# Nanobody recognition of a bacterial acyl carrier protein

The target is a bacterial acyl carrier protein: MKNYICEIFAHNVGLSPSEIFENDLTLSEIIAHSDNLHNSIDLMEVFAKTANIIEKEYGVNVRLPAFSLDTPISKVLEVFLLETQKV

The starting binder is a nanobody, numbered sequentially along its chain, as is the target: QVQLVETGGGLVQAGGSLRLSCAASGNIFSIDAMGWYRQAPGKQRELVAAIDSDGNIKYADSVQGRFTISRDNAKNAVYLQMNSLTPEDTAVYFCNALIYIRGNPSNGYIYWGQGTQVTVSS

Predicted starting complex, target first:
Amino acid sequence: MKNYICEIFAHNVGLSPSEIFENDLTLSEIIAHSDNLHNSIDLMEVFAKTANIIEKEYGVNVRLPAFSLDTPISKVLEVFLLETQKV
Amino acid sequence: QVQLVETGGGLVQAGGSLRLSCAASGNIFSIDAMGWYRQAPGKQRELVAAIDSDGNIKYADSVQGRFTISRDNAKNAVYLQMNSLTPEDTAVYFCNALIYIRGNPSNGYIYWGQGTQVTVSS
């Protein structure tokens, strides 16, 4: 469950899960390290893509809260994980 | 606290036009990118259009040439002019934005609106 969401997010930002999660990178650090993310439009699109995959796989509606750019990825994953558990 | 509020949705005949507005309210320092996504029942949400503070614009292929995104920085607003509408454009349209708030202008927040329904009848 959590590992699958990690892999989805890592794929969408173009980094390995270990690059992101072993160091608990913030969203701003992920932008800085990603070759695929060049601007804020790209980052916002990652959230939409991640939400789409989760909705398809778990049959839920994902509502995205506000995220600050200094939010560590562990906190971002907690939000997505909680969305998978809603009924 | 910052809120994004979409307006301008509704029912329109095929071939018609609508203009969506999204205004950000709150203690706003600046706004970077603003954009529109849509989601029809049973479908995935898709990017419709986005515009950043540098003037870069992105459109979905399905709306290129029919929809125009614009922004008004004085009003903290983004607009979507939708022309030549078809029933396939029926969806809930969501605004989003990367916003820097007063009191913490060095760190941005990604906000999402609640959505406005657009229904295009044949």

All structures here are computed, and every effect on binding is a prediction from the modelled interface, not a measurement.

## Round 1

The nanobody receives tyrosine in place of Asp32, aspartate in place of Lys58 and valine in place of Ile110. Asp32 hydrogen-bonds to target Ser40, and Lys58 forms a salt bridge with target Glu45. Ile110, in CDR3, rests against the target's Leu43, Met44, Phe47 and Leu69 and pairs backbones with Phe67.

Predicted binding is weaker, so the starting design remains the parent sequence, the best so far. No reliable pose emerges. Charge repulsion at Glu45 and reduced hydrophobic packing are plausible causes, but the mutations cannot be separated.

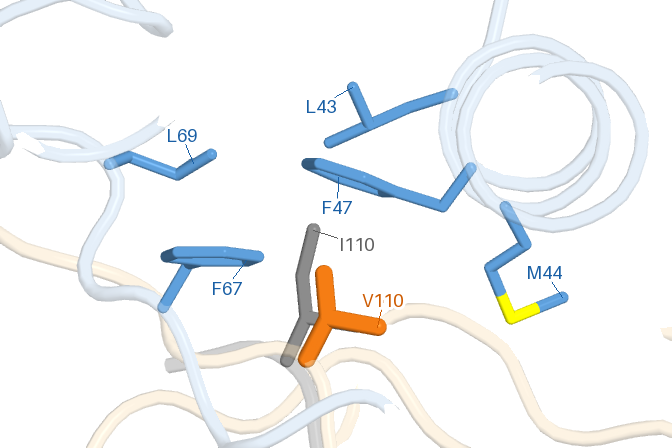
Valine in place of Ile110 near target Leu43, Met44, Phe47, Phe67 and Leu69, with the old side chain gray, the new one orange and target residues blue. Dashes in these pictures mark polar contacts in a single prediction; the text counts only contacts that most of the models share.

## Round 2

Leucine goes in place of Ala33, which grazes target Ser40, Ile41 and Met44, and threonine in place of Leu98, which contacts target Ser40 and Leu69.

The pair is predicted to impair binding severely and is dropped. Again the model cannot place the nanobody with confidence. Crowding at 33 or lost hydrophobic surface at 98 could be responsible.

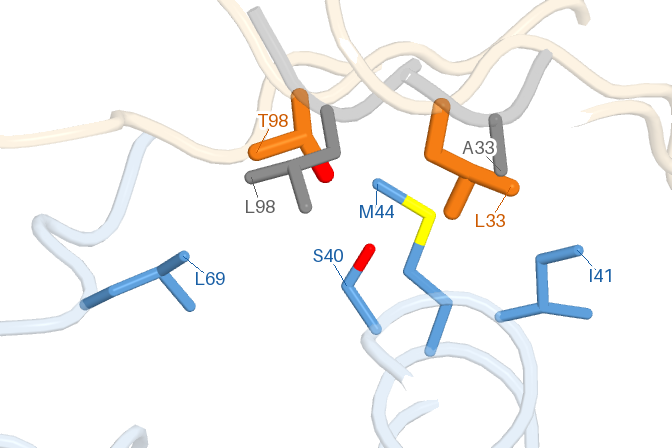
Leucine at 33 and threonine at 98, with target Ser40, Ile41, Met44 and Leu69.

## Round 3

The sole mutation is valine in place of Asn107, a CDR3 residue that hydrogen-bonds to the target's Asp70 side chain and the backbone of Leu69 and Asp70.

Predicted binding is essentially unchanged, and the parent sequence stays. Valine lies against Asp70 without those bonds. They apparently add little net stability here, perhaps because water can satisfy the same groups.

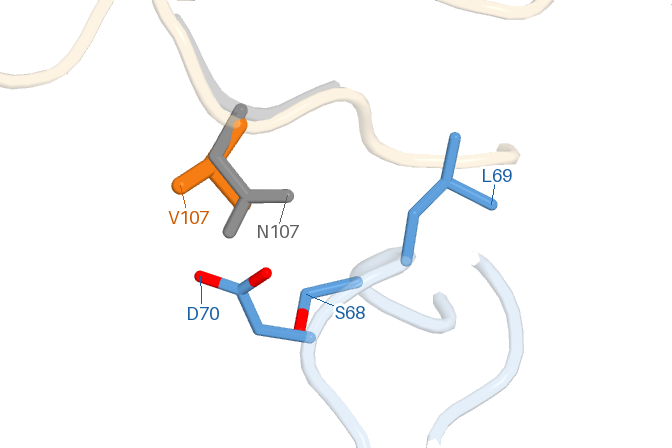
Valine at 107, with target Ser68, Leu69 and Asp70.

## Round 4

This variant has proline in place of Ala50, a CDR2 residue touching target Ile41, and asparagine in place of Leu98, beside target Ser40 and Leu69.

It is expected to be a weaker binder and is set aside. Pro50 still meets Ile41. Asn98 hydrogen-bonds to Ser40 but leaves Leu69, and binder Tyr37 loses its bond to the target's Glu45 backbone. The new polar contact may be poor compensation for hydrophobic packing, though proline could also strain its strand.

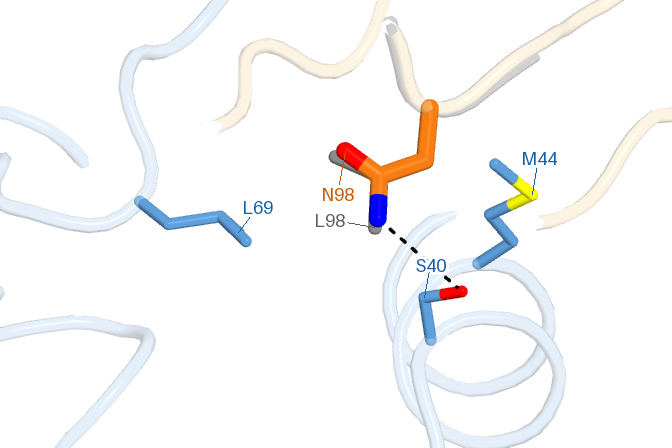
Asparagine at 98, with target Ser40, Met44 and Leu69.

## Round 5

Tyrosine is tried in place of Ala50, next to target Ile41, with leucine in place of Gly108, whose backbone hydrogen-bonds to that of target Leu69.

By the model, this nanobody is less likely to bind, and neither mutation is kept. Tyr50 touches Ile41, while Leu108 retains the backbone bond and leans on Leu69. However, binder Leu98 shifts from Leu69 toward Ile41 and Met44, and Asp32 releases target Ser40. The added bulk seems to displace existing contacts.

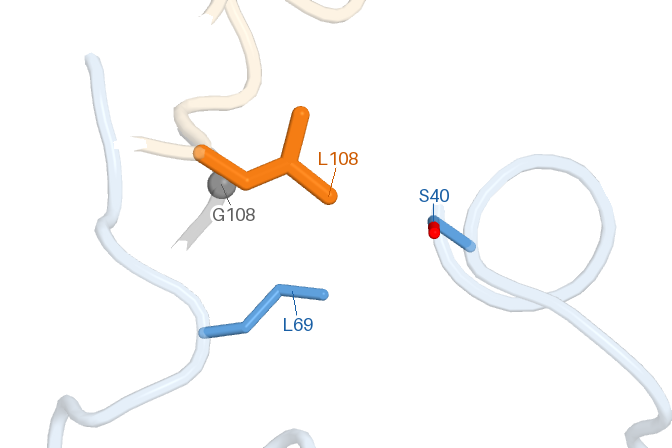
Leucine at 108, with target Ser40 and Leu69.

## Round 6

Serine in place of Phe29, which has no persistent target contact, accompanies glycine in place of Asn107, the partner of target Leu69 and Asp70.

The complex is predicted to be about as stable as before, so the parent sequence stands. Ser29 makes no steady contact either, and Gly107 bonds to Asp70 through its backbone. As in round 3, the asparagine side chain looks dispensable in this setting.

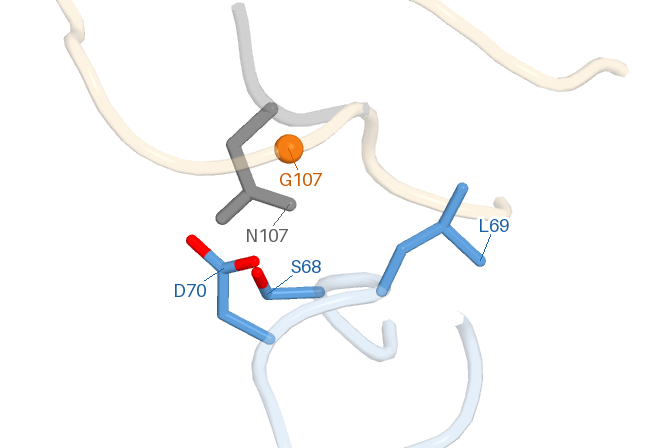
Glycine at 107, with target Ser68, Leu69 and Asp70.

## Round 7

CDR3 takes proline in place of Asn96, which lies against target Met44, and glycine in place of Ser106, which lacks a steady contact.

These mutations are predicted to improve binding, and both enter the parent sequence. Pro96 stays on Met44, now joined by binder Trp112, while Gly106 remains clear of the target. Binder Tyr37 gains a hydrogen bond to the target's Glu45 side chain as the Lys58 salt bridge lapses. A nonpolar ring probably suits methionine better than an amide does, although glycine may help the loop settle.

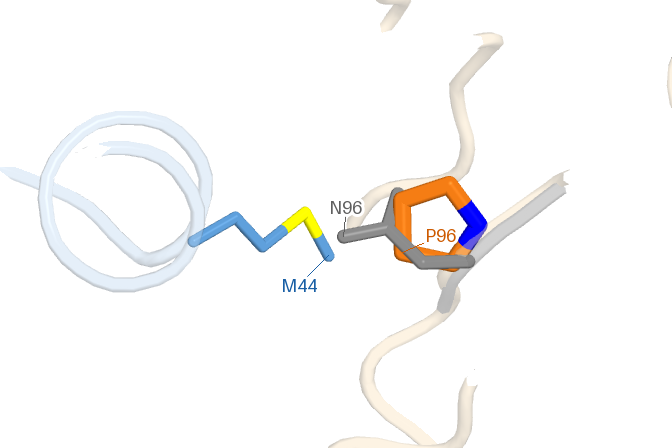
Proline at 96, with target Met44.

## Round 8

Serine goes in place of Asp32, the hydrogen-bond partner of target Ser40, and tyrosine in place of Gly108, which pairs with the target's Leu69 backbone.

The changes are predicted to destabilize the complex and are discarded. Ser32 preserves its bond, but Tyr108 trades the backbone bond for side-chain contact with Leu69. Framework residues Arg45, Leu47 and Trp112 also lose packing against the target, suggesting that the nanobody shifts to accommodate the ring.

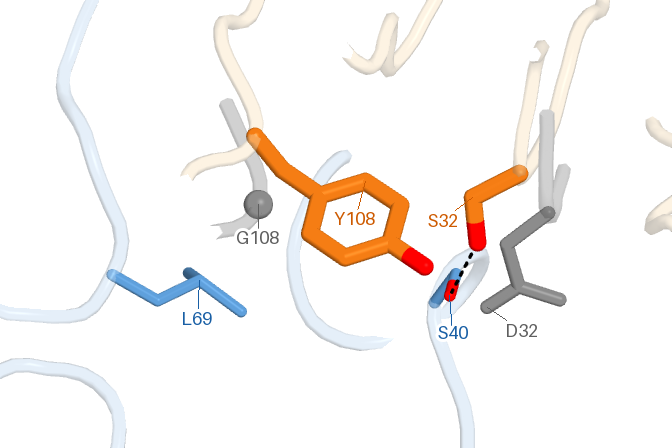
Tyrosine at 108 and serine at 32, with target Ser40 and Leu69.

## Round 9

Aspartate is introduced in place of both Leu98, which touches target Ser40 and Leu69, and Asn107, which in this parent sequence simply rests on target Asp70.

Predicted binding weakens, and the parent sequence is retained. Asp98 hydrogen-bonds to Ser40 but abandons Leu69, much as asparagine did. Asp107 finds no stable partner, possibly because Asp70 repels it.

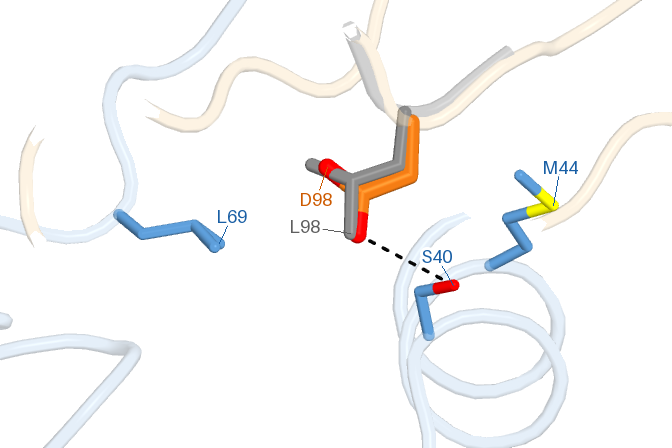
Aspartate at 98, with target Ser40, Met44 and Leu69.

## Round 10

Two binder alanines that contact target Ile41 change together, with methionine in place of Ala33 and leucine in place of Ala50.

The result is expected to be a weaker binder and goes no further. Met33 lies against Met44 instead, Leu50 stays on Ile41, and binder Lys58 recovers its salt bridge with target Glu45. These contacts do not explain the decline, though space around Ile41 may be limited.

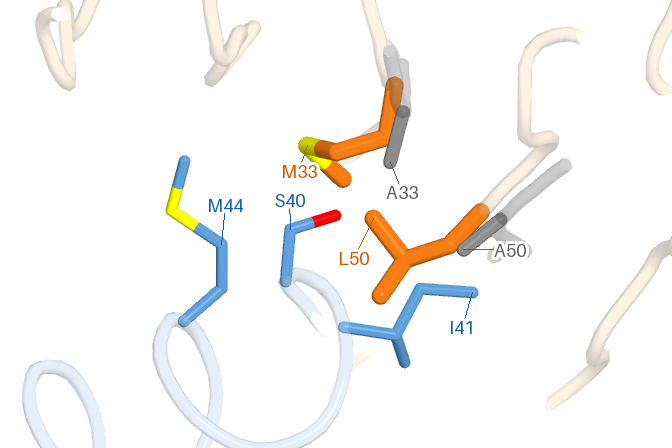
Methionine at 33 and leucine at 50, with target Ser40, Ile41 and Met44.

## Round 11

The mutations are valine in place of Ala97, which only brushes target Met44, and tyrosine in place of Asn107, on target Asp70.

Together they are predicted to impair binding, so neither is adopted. Val97 remains marginal and Tyr107 has no lasting contact. Binder Tyr37 loses its bond to target Glu45, and Arg45 and Leu47 lose packing on the same helix. The framework may be seated less well, despite a restored Lys58 salt bridge.

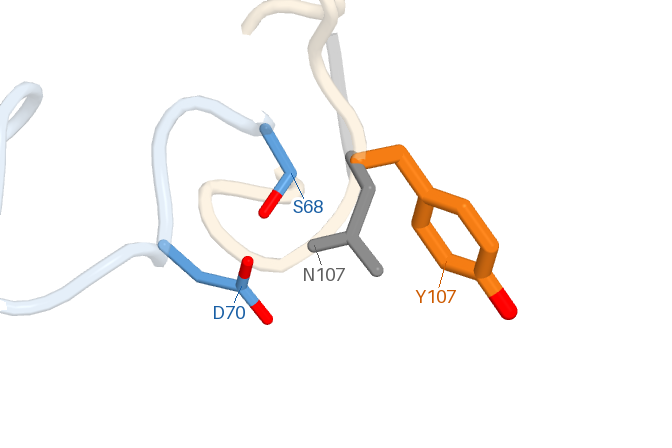
Tyrosine at 107, with target Ser68 and Asp70.

## Round 12

Here tyrosine stands in place of Ala33, beside target Ile41, and leucine in place of Ile110, which now contacts target Leu43 and Phe47 and pairs with the Phe67 backbone.

The model rates this variant less likely to bind, and it is not kept. Yet Tyr33 spreads across Ser40, Ile41 and Met44, and Leu110 adds Met44 and Leu69, while binder Leu47 leaves target Glu45. Broader contact need not mean better fit: every enlargement at 33 has accompanied a predicted loss, which hints at crowding.

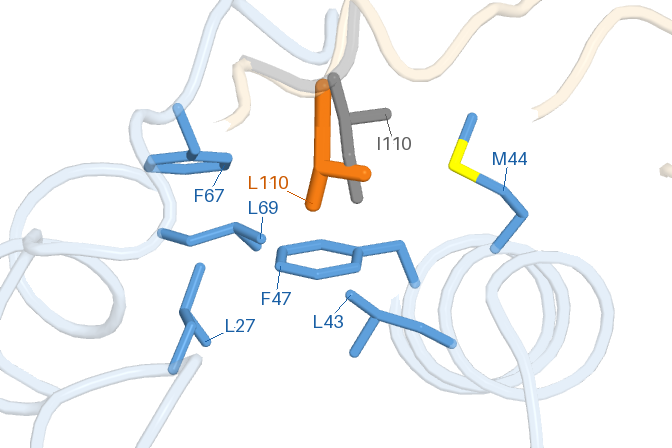
Leucine at 110, with target Leu27, Leu43, Met44, Phe47, Phe67 and Leu69.

## Round 13

The binder receives tyrosine in place of Pro96, which sits on target Met44, and leucine in place of Ala97, which scarcely reaches that residue.

Predicted binding is weaker than for the parent sequence, which stays. Tyr96 keeps the Met44 contact, Leu97 makes none consistently, and binder Tyr37 disengages from target Glu45. A large ring at 96 may crowd its neighbors where compact proline fits.

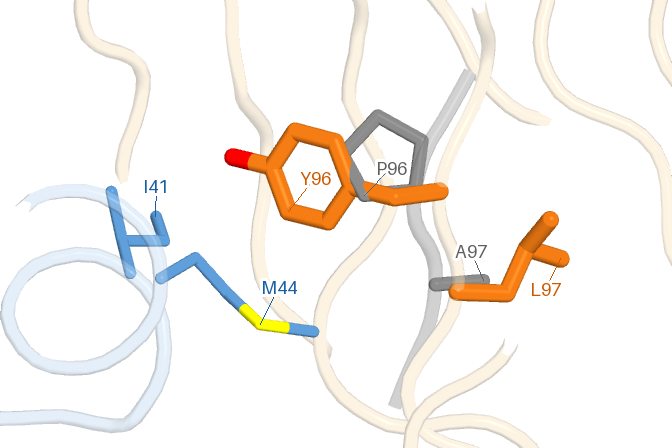
Tyrosine at 96 and leucine at 97, with target Ile41 and Met44.

## Round 14

Valine is tested alone in place of Tyr109, a CDR3 residue lying against target Ser68.

The mutation is predicted to stabilize the complex and is carried forward. Val109 holds the Ser68 contact, and binder Asn107 regains its hydrogen bond to the target's Leu69 backbone. Valine favors an extended backbone, so it may help this stretch align with the target loop.

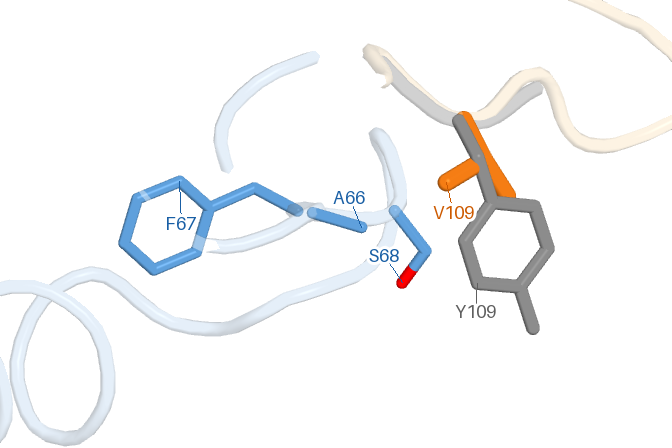
Valine at 109, with target Ala66, Phe67 and Ser68.

## Round 15

This round puts threonine in place of Ile101, glycine in place of Asn107 and phenylalanine in place of Gly108. Ile101 has no regular contact, Asn107 hydrogen-bonds to target Leu69 and Asp70, and Gly108 pairs backbones with Leu69.

The variant is expected to be a weaker binder and is passed over. Phe108 keeps the backbone bond and touches Leu69, while Thr101 and Gly107 make no sustained contact. Since glycine at 107 was tolerated earlier, bulk at 108 is the likelier cause, though it is not isolated.

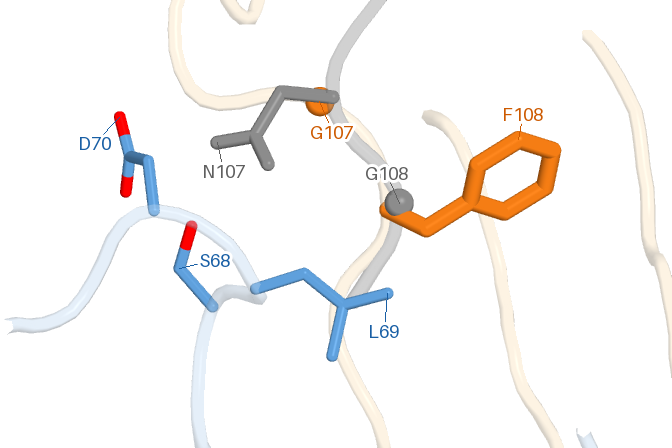
Phenylalanine at 108 and glycine at 107, with target Ser68, Leu69 and Asp70.

## Round 16

Threonine goes in place of Asp52, at the fringe of target Ile41, and tyrosine in place of Ile110, which contacts target Leu43, Phe47 and the Phe67 backbone.

Predicted binding is stronger, and this becomes the parent sequence. Thr52 settles against Asn39 and Ile41. Tyr110 keeps the old contacts, extends to Met44 and Leu69, and hydrogen-bonds to the Ser40 backbone. Binder Ala33 also gains a backbone bond to Ser40. Tyrosine appears to fill a hydrophobic pocket while satisfying its polar edge, and threonine probably suits Ile41 better than a carboxylate does, so either may contribute.

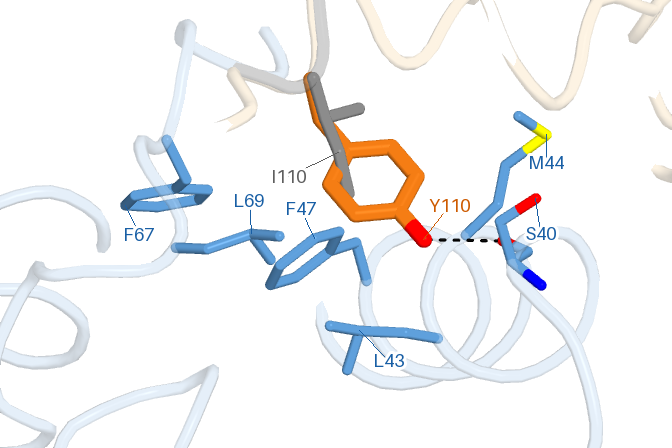
Tyrosine at 110, with target Ser40, Leu43, Met44, Phe47, Phe67 and Leu69.

## Round 17

Threonine is introduced in place of both Ile51 and Ile101, with arginine in place of Asn104. Ile51 skims target Ile41, and the other two have no stable contact.

By the model, the nanobody is more likely to bind, and all three mutations join the parent sequence. Arg104 forms a salt bridge with target Asp70, and binder Lys58 now rests on Ile41. The threonines add no contacts of their own. The charge pair is the most evident explanation, although it is not tested alone.

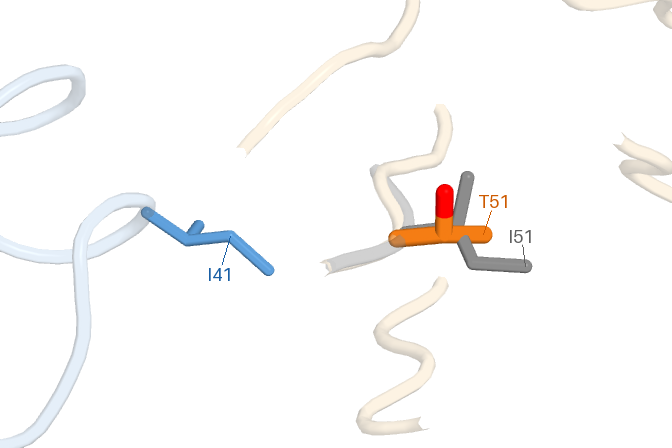
Threonine at 51, with target Ile41.

## Round 18

The only mutation is tyrosine in place of Asn107, which hydrogen-bonds to target Asp70 and the backbone of Leu69 and Asp70.

It is predicted to impair binding, so asparagine stays. As in round 11, Tyr107 fails to engage the target. Valine and glycine were tolerated in the starting design, so the ring's size may matter more than the lost bonds.

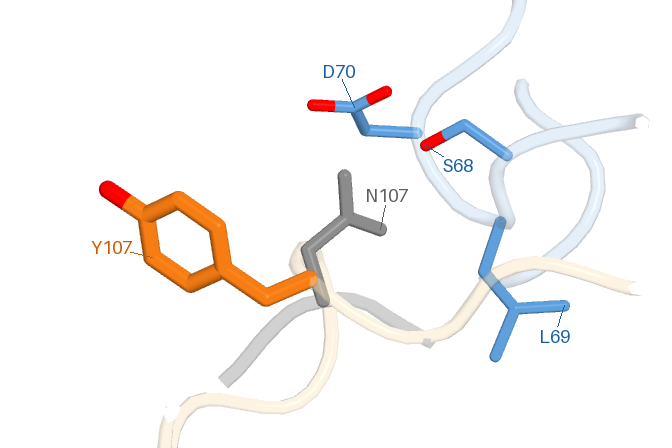
Tyrosine at 107, with target Ser68, Leu69 and Asp70.

## Round 19

Asparagine in place of Asp32, which hydrogen-bonds to target Ser40, is paired with arginine in place of Thr52, which contacts target Asn39 and Ile41.

Predicted binding is far weaker, and both are rejected. The new residues keep their predecessors' contacts, but binder Ala33 loses its packing on Ser40 and Ile41 and its backbone bond to Ser40. The long arginine may push CDR1 away, and removing the negative charge at 32 may add to the cost.

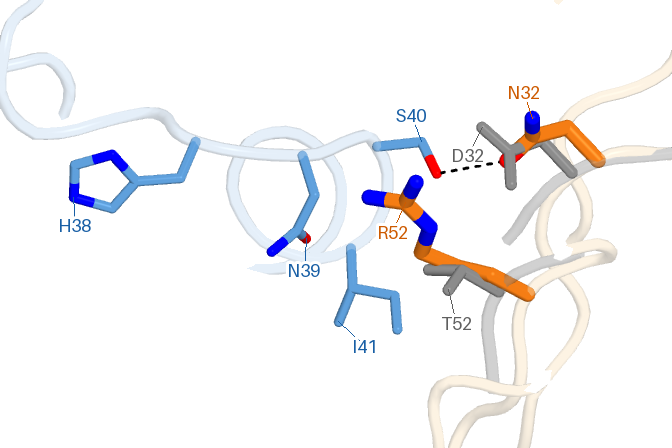
Arginine at 52 and asparagine at 32, with target His38, Asn39, Ser40 and Ile41.

## What the target asks of a binder

The best design combines the mutations of rounds 7, 14, 16 and 17: QVQLVETGGGLVQAGGSLRLSCAASGNIFSIDAMGWYRQAPGKQRELVAATTSDGNIKYADSVQGRFTISRDNAKNAVYLQMNSLTPEDTAVYFCPALIYTRGRPGNGVYYWGQGTQVTVSS

It is expected to be a much stronger binder than the starting nanobody, and its interface is modelled with confidence.

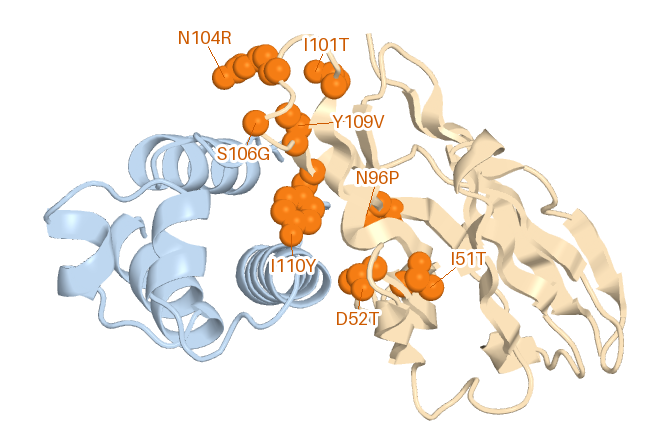
The final complex, with the target pale blue, the binder pale orange and side chains that differ from the start as orange spheres.

The predictions favor a close fit to the target's hydrophobic Leu43, Met44, Phe47 and Leu69, supplied by tyrosine at binder position 110, compact proline at 96 and leucine at 98, supported by Trp112. Around target Ser40 and Ile41, they favor aspartate at 32, small alanines at 33 and 50, and threonine at 52. Along the target loop from Phe67 to Asp70, they favor backbone pairing through Gly108 and Tyr110, with valine between them and Asn107 alongside.

Complementary charges complete the modelled interface: binder Arg104 meets target Asp70, Lys58 meets Glu45, and the unaltered framework Arg45 meets Glu55.

The predictions disfavor bulky side chains at binder positions 33, 50, 96, 107 and 108, polar ones at 98, arginine at 52, and acids facing the target's acids. Most of these preferences are inferred from combined mutations; only the gain from valine at 109 and the cost of tyrosine at 107 are shown in isolation.